# Interface mutations in a minibinder against a bacterial NUDIX hydrolase

The surface covered on the target, a bacterial NUDIX hydrolase, spanned strands, loops and a helix. The strands presented Ala10, Arg32, Gly45, Phe47 and Thr90, and the helix Arg60, Glu61, Glu64 and Glu65. Loops contributed Arg8, Ala33 to Pro36, Asp49, Asp51, Arg87 and Leu114.

Target sequence: MFTYKYPRPALTVDCAIFCKIKSIYHILLIQRANPPFQKLWAFPGGFVDIDEDIDAAAYRELKEETGFEGLALCQFKTYGKPDRDPRGRTVSVVYYAILESENLPIVKGEDDALKADWIPLNHLPELAFDHQKILSDLLDYLQF

Starting binder, a helical protein of 64 residues: SEPERLLEIAREYFDAGVGYKNVRKYLKKFVKLVKSWEELMRLIAPVEDPTLRMRAMDEWDKHQ

Structure prediction before any mutation:
Amino acid sequence: MFTYKYPRPALTVDCAIFCKIKSIYHILLIQRANPPFQKLWAFPGGFVDIDEDIDAAAYRELKEETGFEGLALCQFKTYGKPDRDPRGRTVSVVYYAILESENLPIVKGEDDALKADWIPLNHLPELAFDHQKILSDLLDYLQF
Amino acid sequence: SEPERLLEIAREYFDAGVGYKNVRKYLKKFVKLVKSWEELMRLIAPVEDPTLRMRAMDEWDKHQ
């Protein structure tokens, strides 16, 4: 049992998955169905359970939202600006992976249809939360 | 109501801090019975812990 004496942020994870296809990088994104940021796109991700390892949460959320698994995630950075999530106080640990393939891997969520798609980096849609800043930081880091 | 019962079960697991799969399990069952964003926000408003409220919102979005 976890009892807290003071407010604390919720911990989340986000996964930036890149795939190079015919010399063009694509990123795996989920289109949000509901507020906040309805119809905007976000990294696959979600909340870390209280008794769950942070790395395990990243793999679980990626699989649940996109069906994608069998890759090695690298931890990049933690983002914790107080107002980054209008739902409440969250801190996100961002992971990434870089793949190369002849064809886009097939992706599909486990539950009801979340819209997961590979988006070319030269045609990025509007991103939810602070995900545009996260992506910009990551692209600079990866030298894309 | 059945949605309220499912949310209460999820809250009980959440407050206990164990059985992390059960929190997700019952939140998933809960959101499948919620018909609109307005109903979701009304049903979760009494939940004291903001993290559980955020998780319910997140689960609802994933199951639309």
């Amino acid at each position: 049992m976890f009892t807290y004496k003071y407010p604390r942020p919720a911990l989340t994870v986000d996964c930036a998955i890149f795939c190079k296809i015919k010399s063009i990088y694509h990123i795996l994104l989920i289109q949000r169905a509901n507020p906040p940021f309805q119809k905007l796109w976000a990294f696959p991700g979600g909340f870390v359970d209280i008794d769950e390892d942070i790395d395990a949460a990243a793999y679980r959320e990626l699989k649940e939202e996109t069906g994608f698994e069998g890759l090695a995630l690298c931890q990049f950075k933690t983002y914790g600006k107080p107002d980054r999530d209008p739902r409440g106080r969250t801190v996100s640990v961002v992971y990434y992976a870089i793949l190369e393939s002849e064809n886009l891997p097939i992706v599909k969520g486990e539950d009801d249809a979340l819209k997961a798609d590979w988006i070319p980096l030269n045609h990025l849609p509007e991103l939810a939360f602070d995900h545009q800043k996260i992506l910009s930081d990551l692209l600079d880091y990866l030298q894309f | 109501s059945e949605p309220e019962r499912l949310l209460e079960i999820a809250r009980e697991y959440f407050d206990a801090g164990v059985g992390y799969k059960n929190v997700r399990k019952y939140l998933k069952k809960f959101v499948k019975l919620v018909k609109s964003w307005e109903e979701l926000m009304r049903l979760i408003a009494p939940v004291e812990d903001p993290t559980l409220r955020m998780r319910a919102m997140d689960e609802w979005d994933k199951h639309q």

All structures and binding changes were predicted computationally, and none was confirmed by measurement. Each candidate was made from, and compared with, the parent sequence, meaning the best design up to that point.

## W60L

With W60L, the binder was predicted to hold the target far more firmly. Trp60, in binder helix 4, had rested against target Asn34, and leucine kept that contact. The neighbouring binder Asp61 gained packing against target Arg32 but lost a hydrogen bond to Asn34. These small shifts did not explain so large a gain, although the bulky indole may have been hard to accommodate. W60L was carried forward.

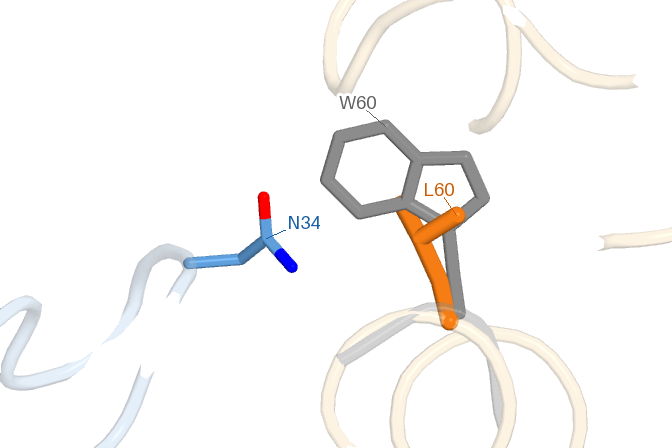
W60L beside target Asn34, with the old side chain in gray, the new one in orange and the target residue in blue. Dashes in these pictures mark polar contacts in a single prediction; some don't hold up in repeat predictions, and the text doesn't count them.

## T51Q

Introducing T51Q left the predicted affinity about the same. Thr51, in binder helix 4, had only grazed target Arg8 and Ala10, whereas glutamine packed against Ala10. Binder Arg55 also gained a hydrogen bond to the backbone of target Val48, and binder His63 met target Asp111. The added contacts brought no evident benefit, and the parent sequence was retained.

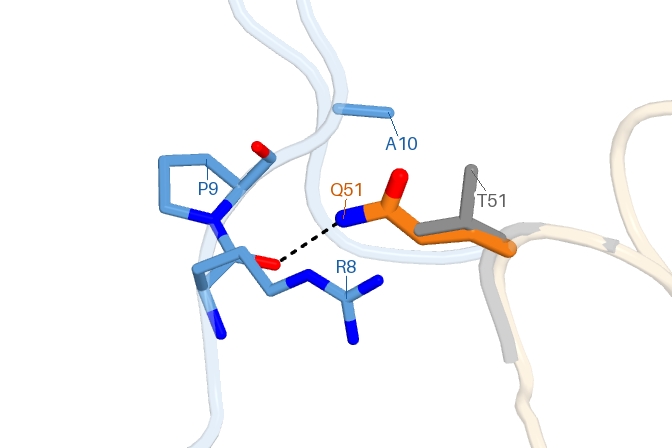
T51Q with target Arg8, Pro9 and Ala10.

## K62R

The computed binding outlook for K62R was negative. Lys62, in binder helix 4, had donated a hydrogen bond to the backbone of target Gly45 and formed salt bridges with Glu61 and Glu65. Arginine kept these and also reached target Glu64, Asp111 and Leu114. However, binder Arg24 lost its salt bridge to target Asp49 and its packing against Arg60, and binder Tyr20 lost a backbone hydrogen bond to target Asp51. The larger cation may have gained local contacts at the expense of the fit elsewhere. Lysine was retained.

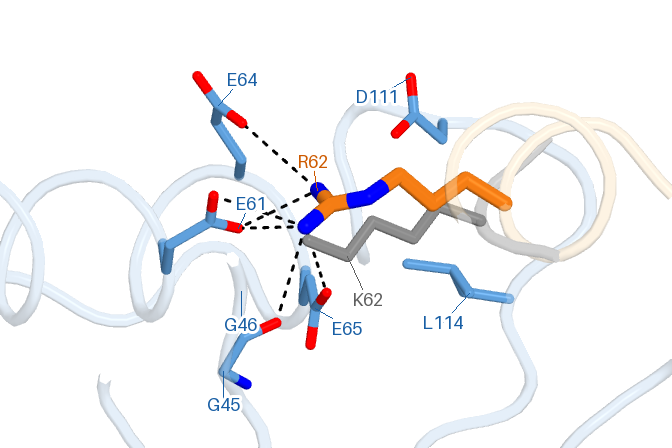
K62R with target Gly45, Glu61, Glu64, Glu65, Asp111 and Leu114.

## D61V

With D61V, the modelled binder held the target far less firmly. Asp61, in binder helix 4, had formed a salt bridge with target Arg32 and hydrogen bonds to the backbone of Ala33 and Asn34. Valine merely lay against Arg32 and Asn34, probably covering polar groups without offering them a partner. The mutation was dropped.

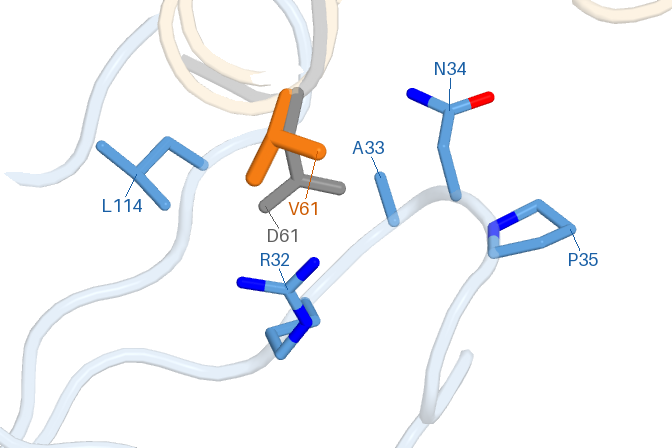
D61V with target Arg32, Ala33, Asn34 and Pro35.

## R55M/M57L

Introducing R55M/M57L greatly lowered the predicted affinity. In binder helix 4, Arg55 had lain against target Phe47 while pairing with target Asp49, and Met57 had contacted target Arg87. The candidate could not be placed reliably on the target, so its contacts were unknown. Removal of the salt bridge was a plausible cause, but the two mutations were not separated. Neither was kept.

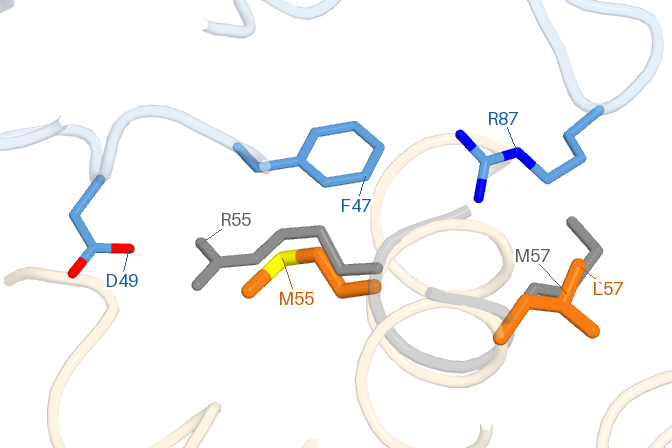
R55M/M57L with target Phe47, Asp49 and Arg87.

## A16G/T51I

The predicted effect of A16G/T51I on binding was positive. Binder position 16, in a loop, only brushed the target's N terminus as either alanine or glycine. Binder Ile51 packed against target Arg8 and Ala10, which threonine had scarcely reached. Binder Asp61 regained its hydrogen bond to target Asn34, while binder Leu60 eased away from that residue and binder Tyr20 lost its backbone bond to target Asp51.

Isoleucine plausibly suited the alanine methyl group and the aliphatic stem of the arginine, although a contribution from glycine could not be excluded. Both mutations entered the parent sequence.

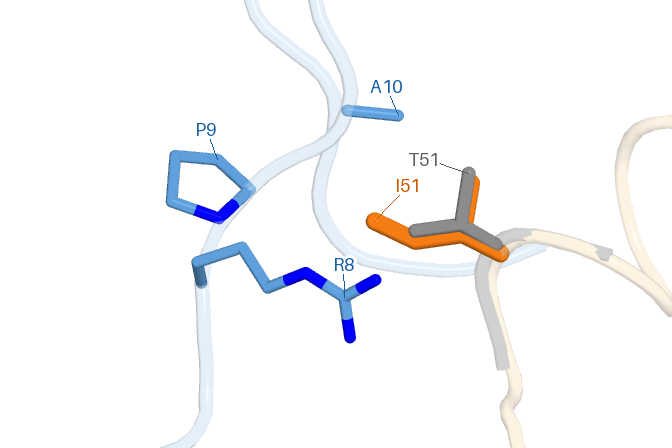
T51I with target Arg8, Pro9 and Ala10.

## R24L

With R24L, the binder was expected to hold the target much less firmly. Arg24, in binder helix 2, had bridged target Asp49 and Glu64 while lying against the like-charged target Arg60. Leucine hardly reached Asp49, and the salt bridge from binder Lys28 to target Glu64 also disappeared. A shorter, uncharged side chain appeared unable to engage this acidic pair, and arginine was retained.

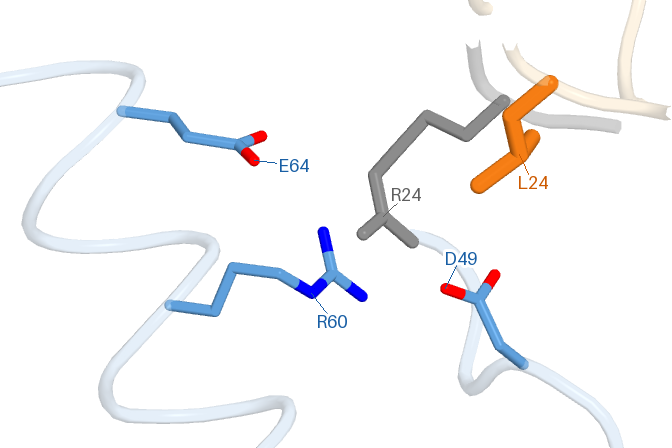
R24L with target Asp49, Arg60 and Glu64.

## M54I/M57D

Introducing M54I/M57D sharply reduced the computed affinity. In binder helix 4, Met54 had nestled among target Phe47, Arg87, Gly88 and Thr90, and Met57 had also leaned on Arg87. No dependable binding arrangement emerged for the candidate. Branched isoleucine may have fitted poorly where flexible methionine had lain, or aspartate may have sacrificed packing despite its potential attraction to arginine. The loss could not be assigned to either mutation, and both were dropped.

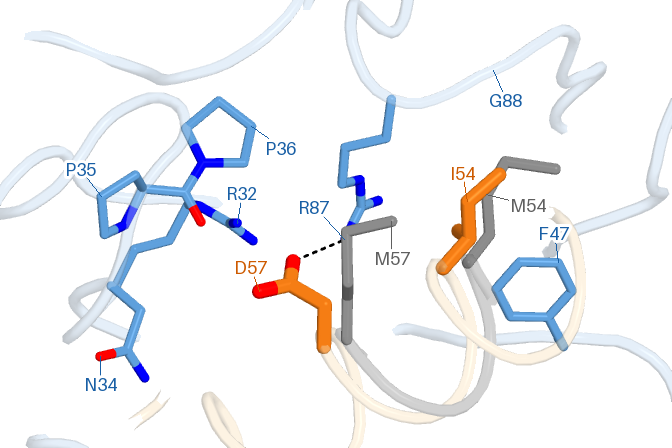
M54I/M57D with target residues including Arg32, Asn34, Phe47, Arg87 and Gly88.

## K62A

The modelled binding outlook for K62A was strongly negative. Truncating binder Lys62 removed its hydrogen bond to target Gly45 and its salt bridges to Glu61 and Glu65, leaving only a glancing contact with Leu114. Binder Tyr20 also lost its packing against target Asp49. The result suggested that this acidic site rewarded the reach and charge of lysine, which was retained.

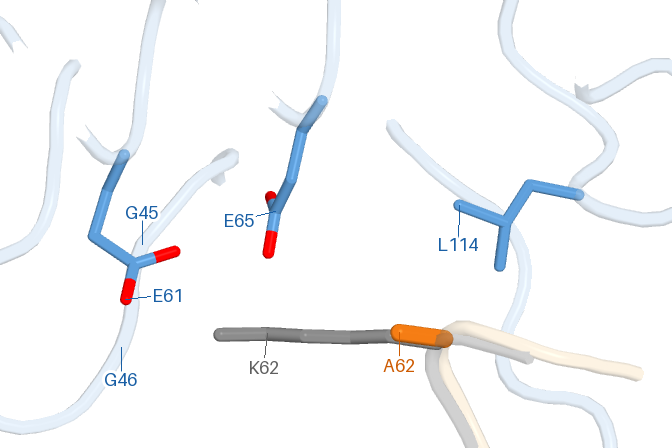
K62A with target Gly45, Glu61, Glu65 and Leu114.

## V18S/D61A

With V18S/D61A, the binder was predicted to hold the target less firmly. Binder loop position 18 made no persistent target contact before or after. Ala61 lost the aspartate's salt bridge to target Arg32 and its side-chain hydrogen bonds, making only a main-chain bond with target Ala33. New contacts from binder Lys28 to target Glu110 and from binder Leu60 to target Asn34 evidently did not compensate. D61A was the more obvious suspect, but V18S was not tested alone. Neither was kept.

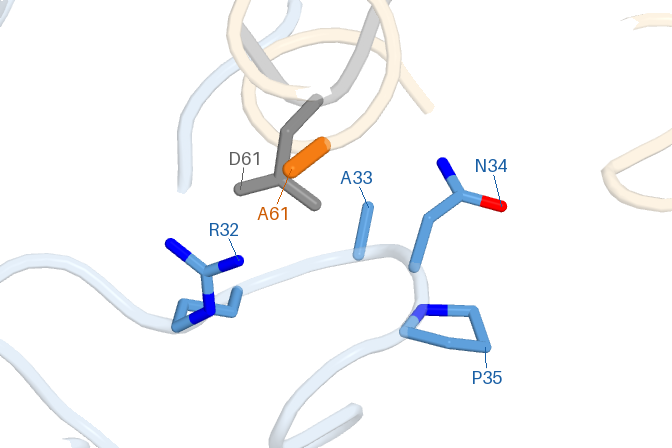
D61A with target Arg32, Ala33, Asn34 and Pro35.

## L60Y

Introducing L60Y roughly preserved the predicted affinity. Tyrosine packed against target Asn34, which Leu60 only skimmed in this parent sequence. Binder Asp15 and Gly16 gained main-chain hydrogen bonds with target Phe2 and Met1, respectively, and binder His63 met target Asp111. Position 60 thus seemed to tolerate an aromatic ring smaller than tryptophan's without profiting from the closer contact. Leucine was retained.

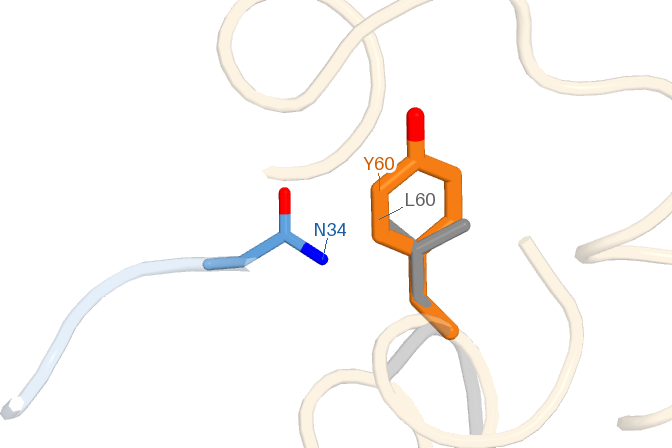
L60Y beside target Asn34.

## R24W

The computed outlook for binding with R24W was strongly negative. Tryptophan lay against target Asp49 and hydrogen-bonded to it, but the arginine's salt bridges were gone, as was the one between binder Lys28 and target Glu64. Together with R24L, this suggested that neither bulk nor a neutral hydrogen bond could replace the positive charge. The mutation was dropped.

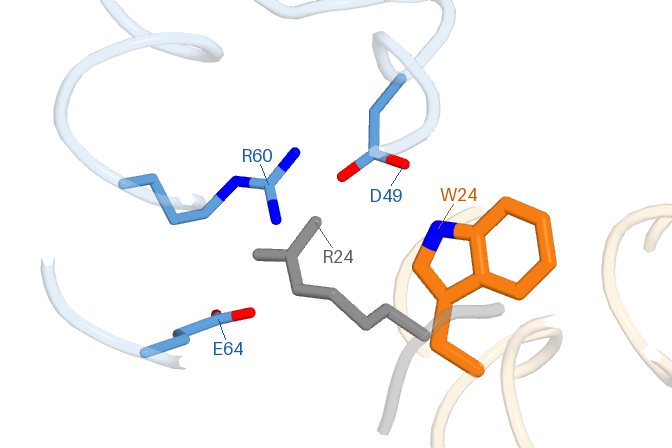
R24W with target Asp49, Arg60 and Glu64.

## D61N

With D61N, the modelled binder held the target about as firmly. Asparagine gave up the salt bridge to target Arg32 but hydrogen-bonded to the backbone of Ala33, Asn34 and Pro35, and binder Leu60 regained packing against Asn34. Set beside the valine and alanine candidates, this implied that bonding to the loop backbone mattered more than charge. The parent sequence kept Asp61.

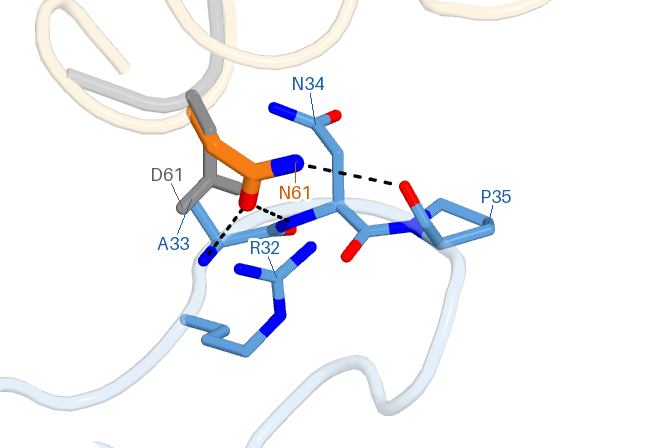
D61N with target Arg32, Ala33, Asn34 and Pro35.

## W37R/K62R

Introducing W37R/K62R greatly lowered the expected affinity. Trp37, in binder helix 3, had covered target Asn34 and Pro35, and arginine replaced that packing with a hydrogen bond to the Pro35 backbone. Binder Arg62 still engaged target Gly45 and Glu65, but lost Glu61 and approached the like-charged Arg32. Among other shifts, binder Arg24 exchanged target Asp49 for Glu61, and binder Asp58 paired with target Arg32. K62R alone had been unfavorable in an earlier parent sequence, so both mutations may have contributed. Neither was kept.

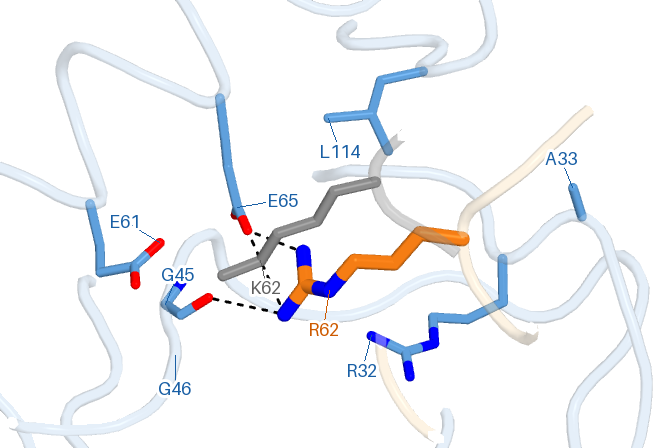
K62R with target Arg32, Gly45, Glu61, Glu65 and Leu114.

## I51F

The predicted effect of I51F on binding was strongly negative. Phenylalanine kept the contacts with target Arg8 and Ala10 and added Pro9. However, the salt bridges from binder Asp49 to target Arg8 and from binder Arg24 to target Glu64 were lost, and binder Met54 no longer packed against target Thr90. The rigid ring may have displaced the binder in a way that isoleucine and flexible glutamine had not. Isoleucine was retained.

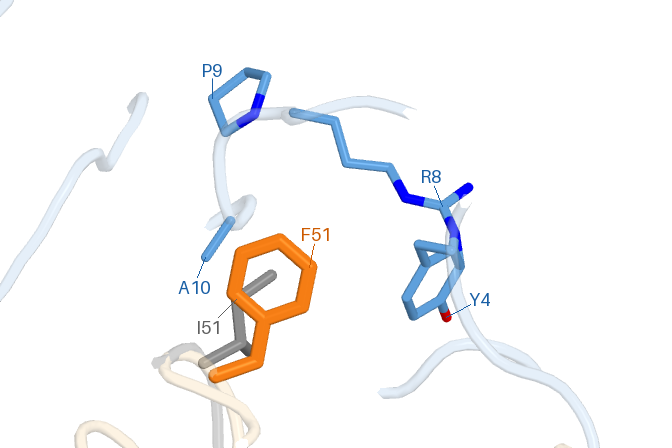
I51F with target Tyr4, Arg8, Pro9 and Ala10.

## Y20G

With Y20G, the binder was predicted to hold the target more firmly. Tyr20, in binder helix 2, had rested on target Asp49 and Ile50. Glycine gave up that packing but made a backbone hydrogen bond to target Asp51, and binder Arg24 added packing against its salt-bridge partner, target Asp49. Removing the ring may have let the helix settle closer to this acidic loop. Y20G was carried forward.

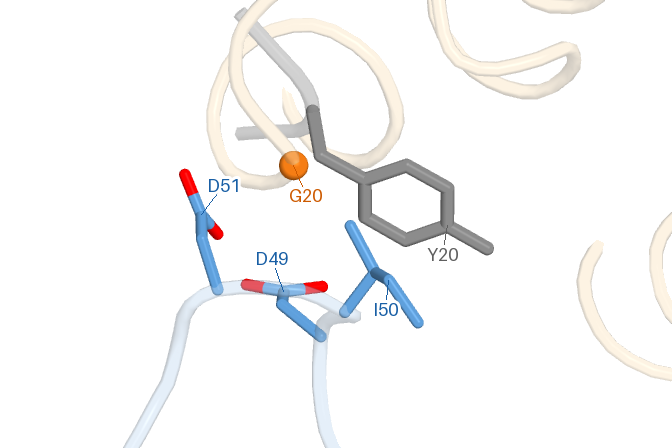
Y20G with target Asp49, Ile50 and Asp51.

## K62E

Introducing K62E lowered the computed affinity. Glutamate still packed against target Glu65 and Leu114, but it lost the Gly45 hydrogen bond and the salt bridges, and placed a negative charge near target Glu61, Glu64 and Glu65. Repulsion probably contributed. The preserved packing might explain why the penalty was milder than for alanine, although the parent sequences differed. Lysine was retained.

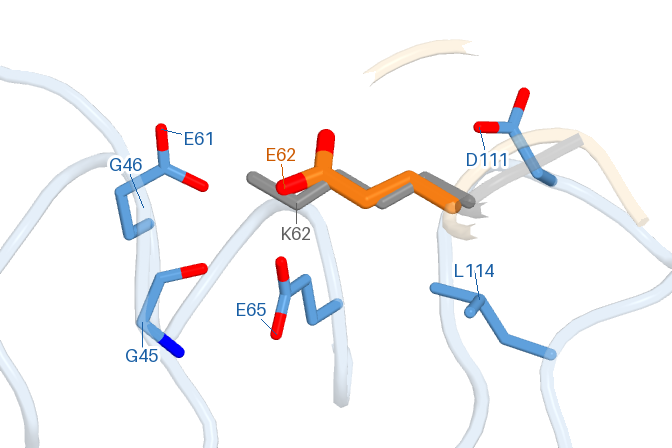
K62E with target Gly45, Glu61, Glu65, Asp111 and Leu114.

## A16G/Y20G/T51I/W60L

The highest-ranked candidate carried A16G/Y20G/T51I/W60L. It was predicted to bind far better than the starting design, and its interface was modelled with confidence.

Final sequence: SEPERLLEIAREYFDGGVGGKNVRKYLKKFVKLVKSWEELMRLIAPVEDPILRMRAMDELDKHQ

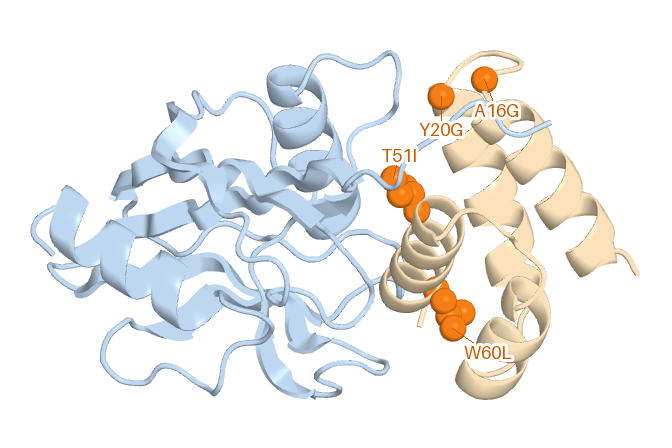
The whole final complex, with the target in pale blue, the binder in pale orange and the side chains changed by A16G/Y20G/T51I/W60L as orange spheres.

## What the predictions favored

Binder helix 4 carried most of the interface. The predictions favored keeping Met54 and Met57 against the target surface around Phe47 and Arg87, together with binder Arg55 and Asp58, which paired with target Asp49 and Arg87. Binder Trp37 covered target Asn34 and Pro35, and binder Asp49 paired with target Arg8. None of these binder residues was mutated alone, so their individual requirements remained uncertain.

The clearest preferences were for long, positively charged side chains facing acidic sites: arginine at binder position 24, between target Asp49 and Glu64, and lysine at binder position 62, beside target Glu61 and Glu65. At binder position 61, either aspartate or asparagine could bond to the backbone of target Ala33 and Asn34. Elsewhere on the binder, the predictions favored glycine at 20, leucine or tyrosine at 60, and isoleucine at 51, whose advantage over threonine was seen only alongside Gly16.

The predictions argued against tryptophan at binder position 60, phenylalanine at 51, nonpolar replacements at 24 or 61, and arginine, alanine or glutamate at 62. Above all, they disfavored larger side chains that gained local contacts while disrupting salt bridges elsewhere in the interface.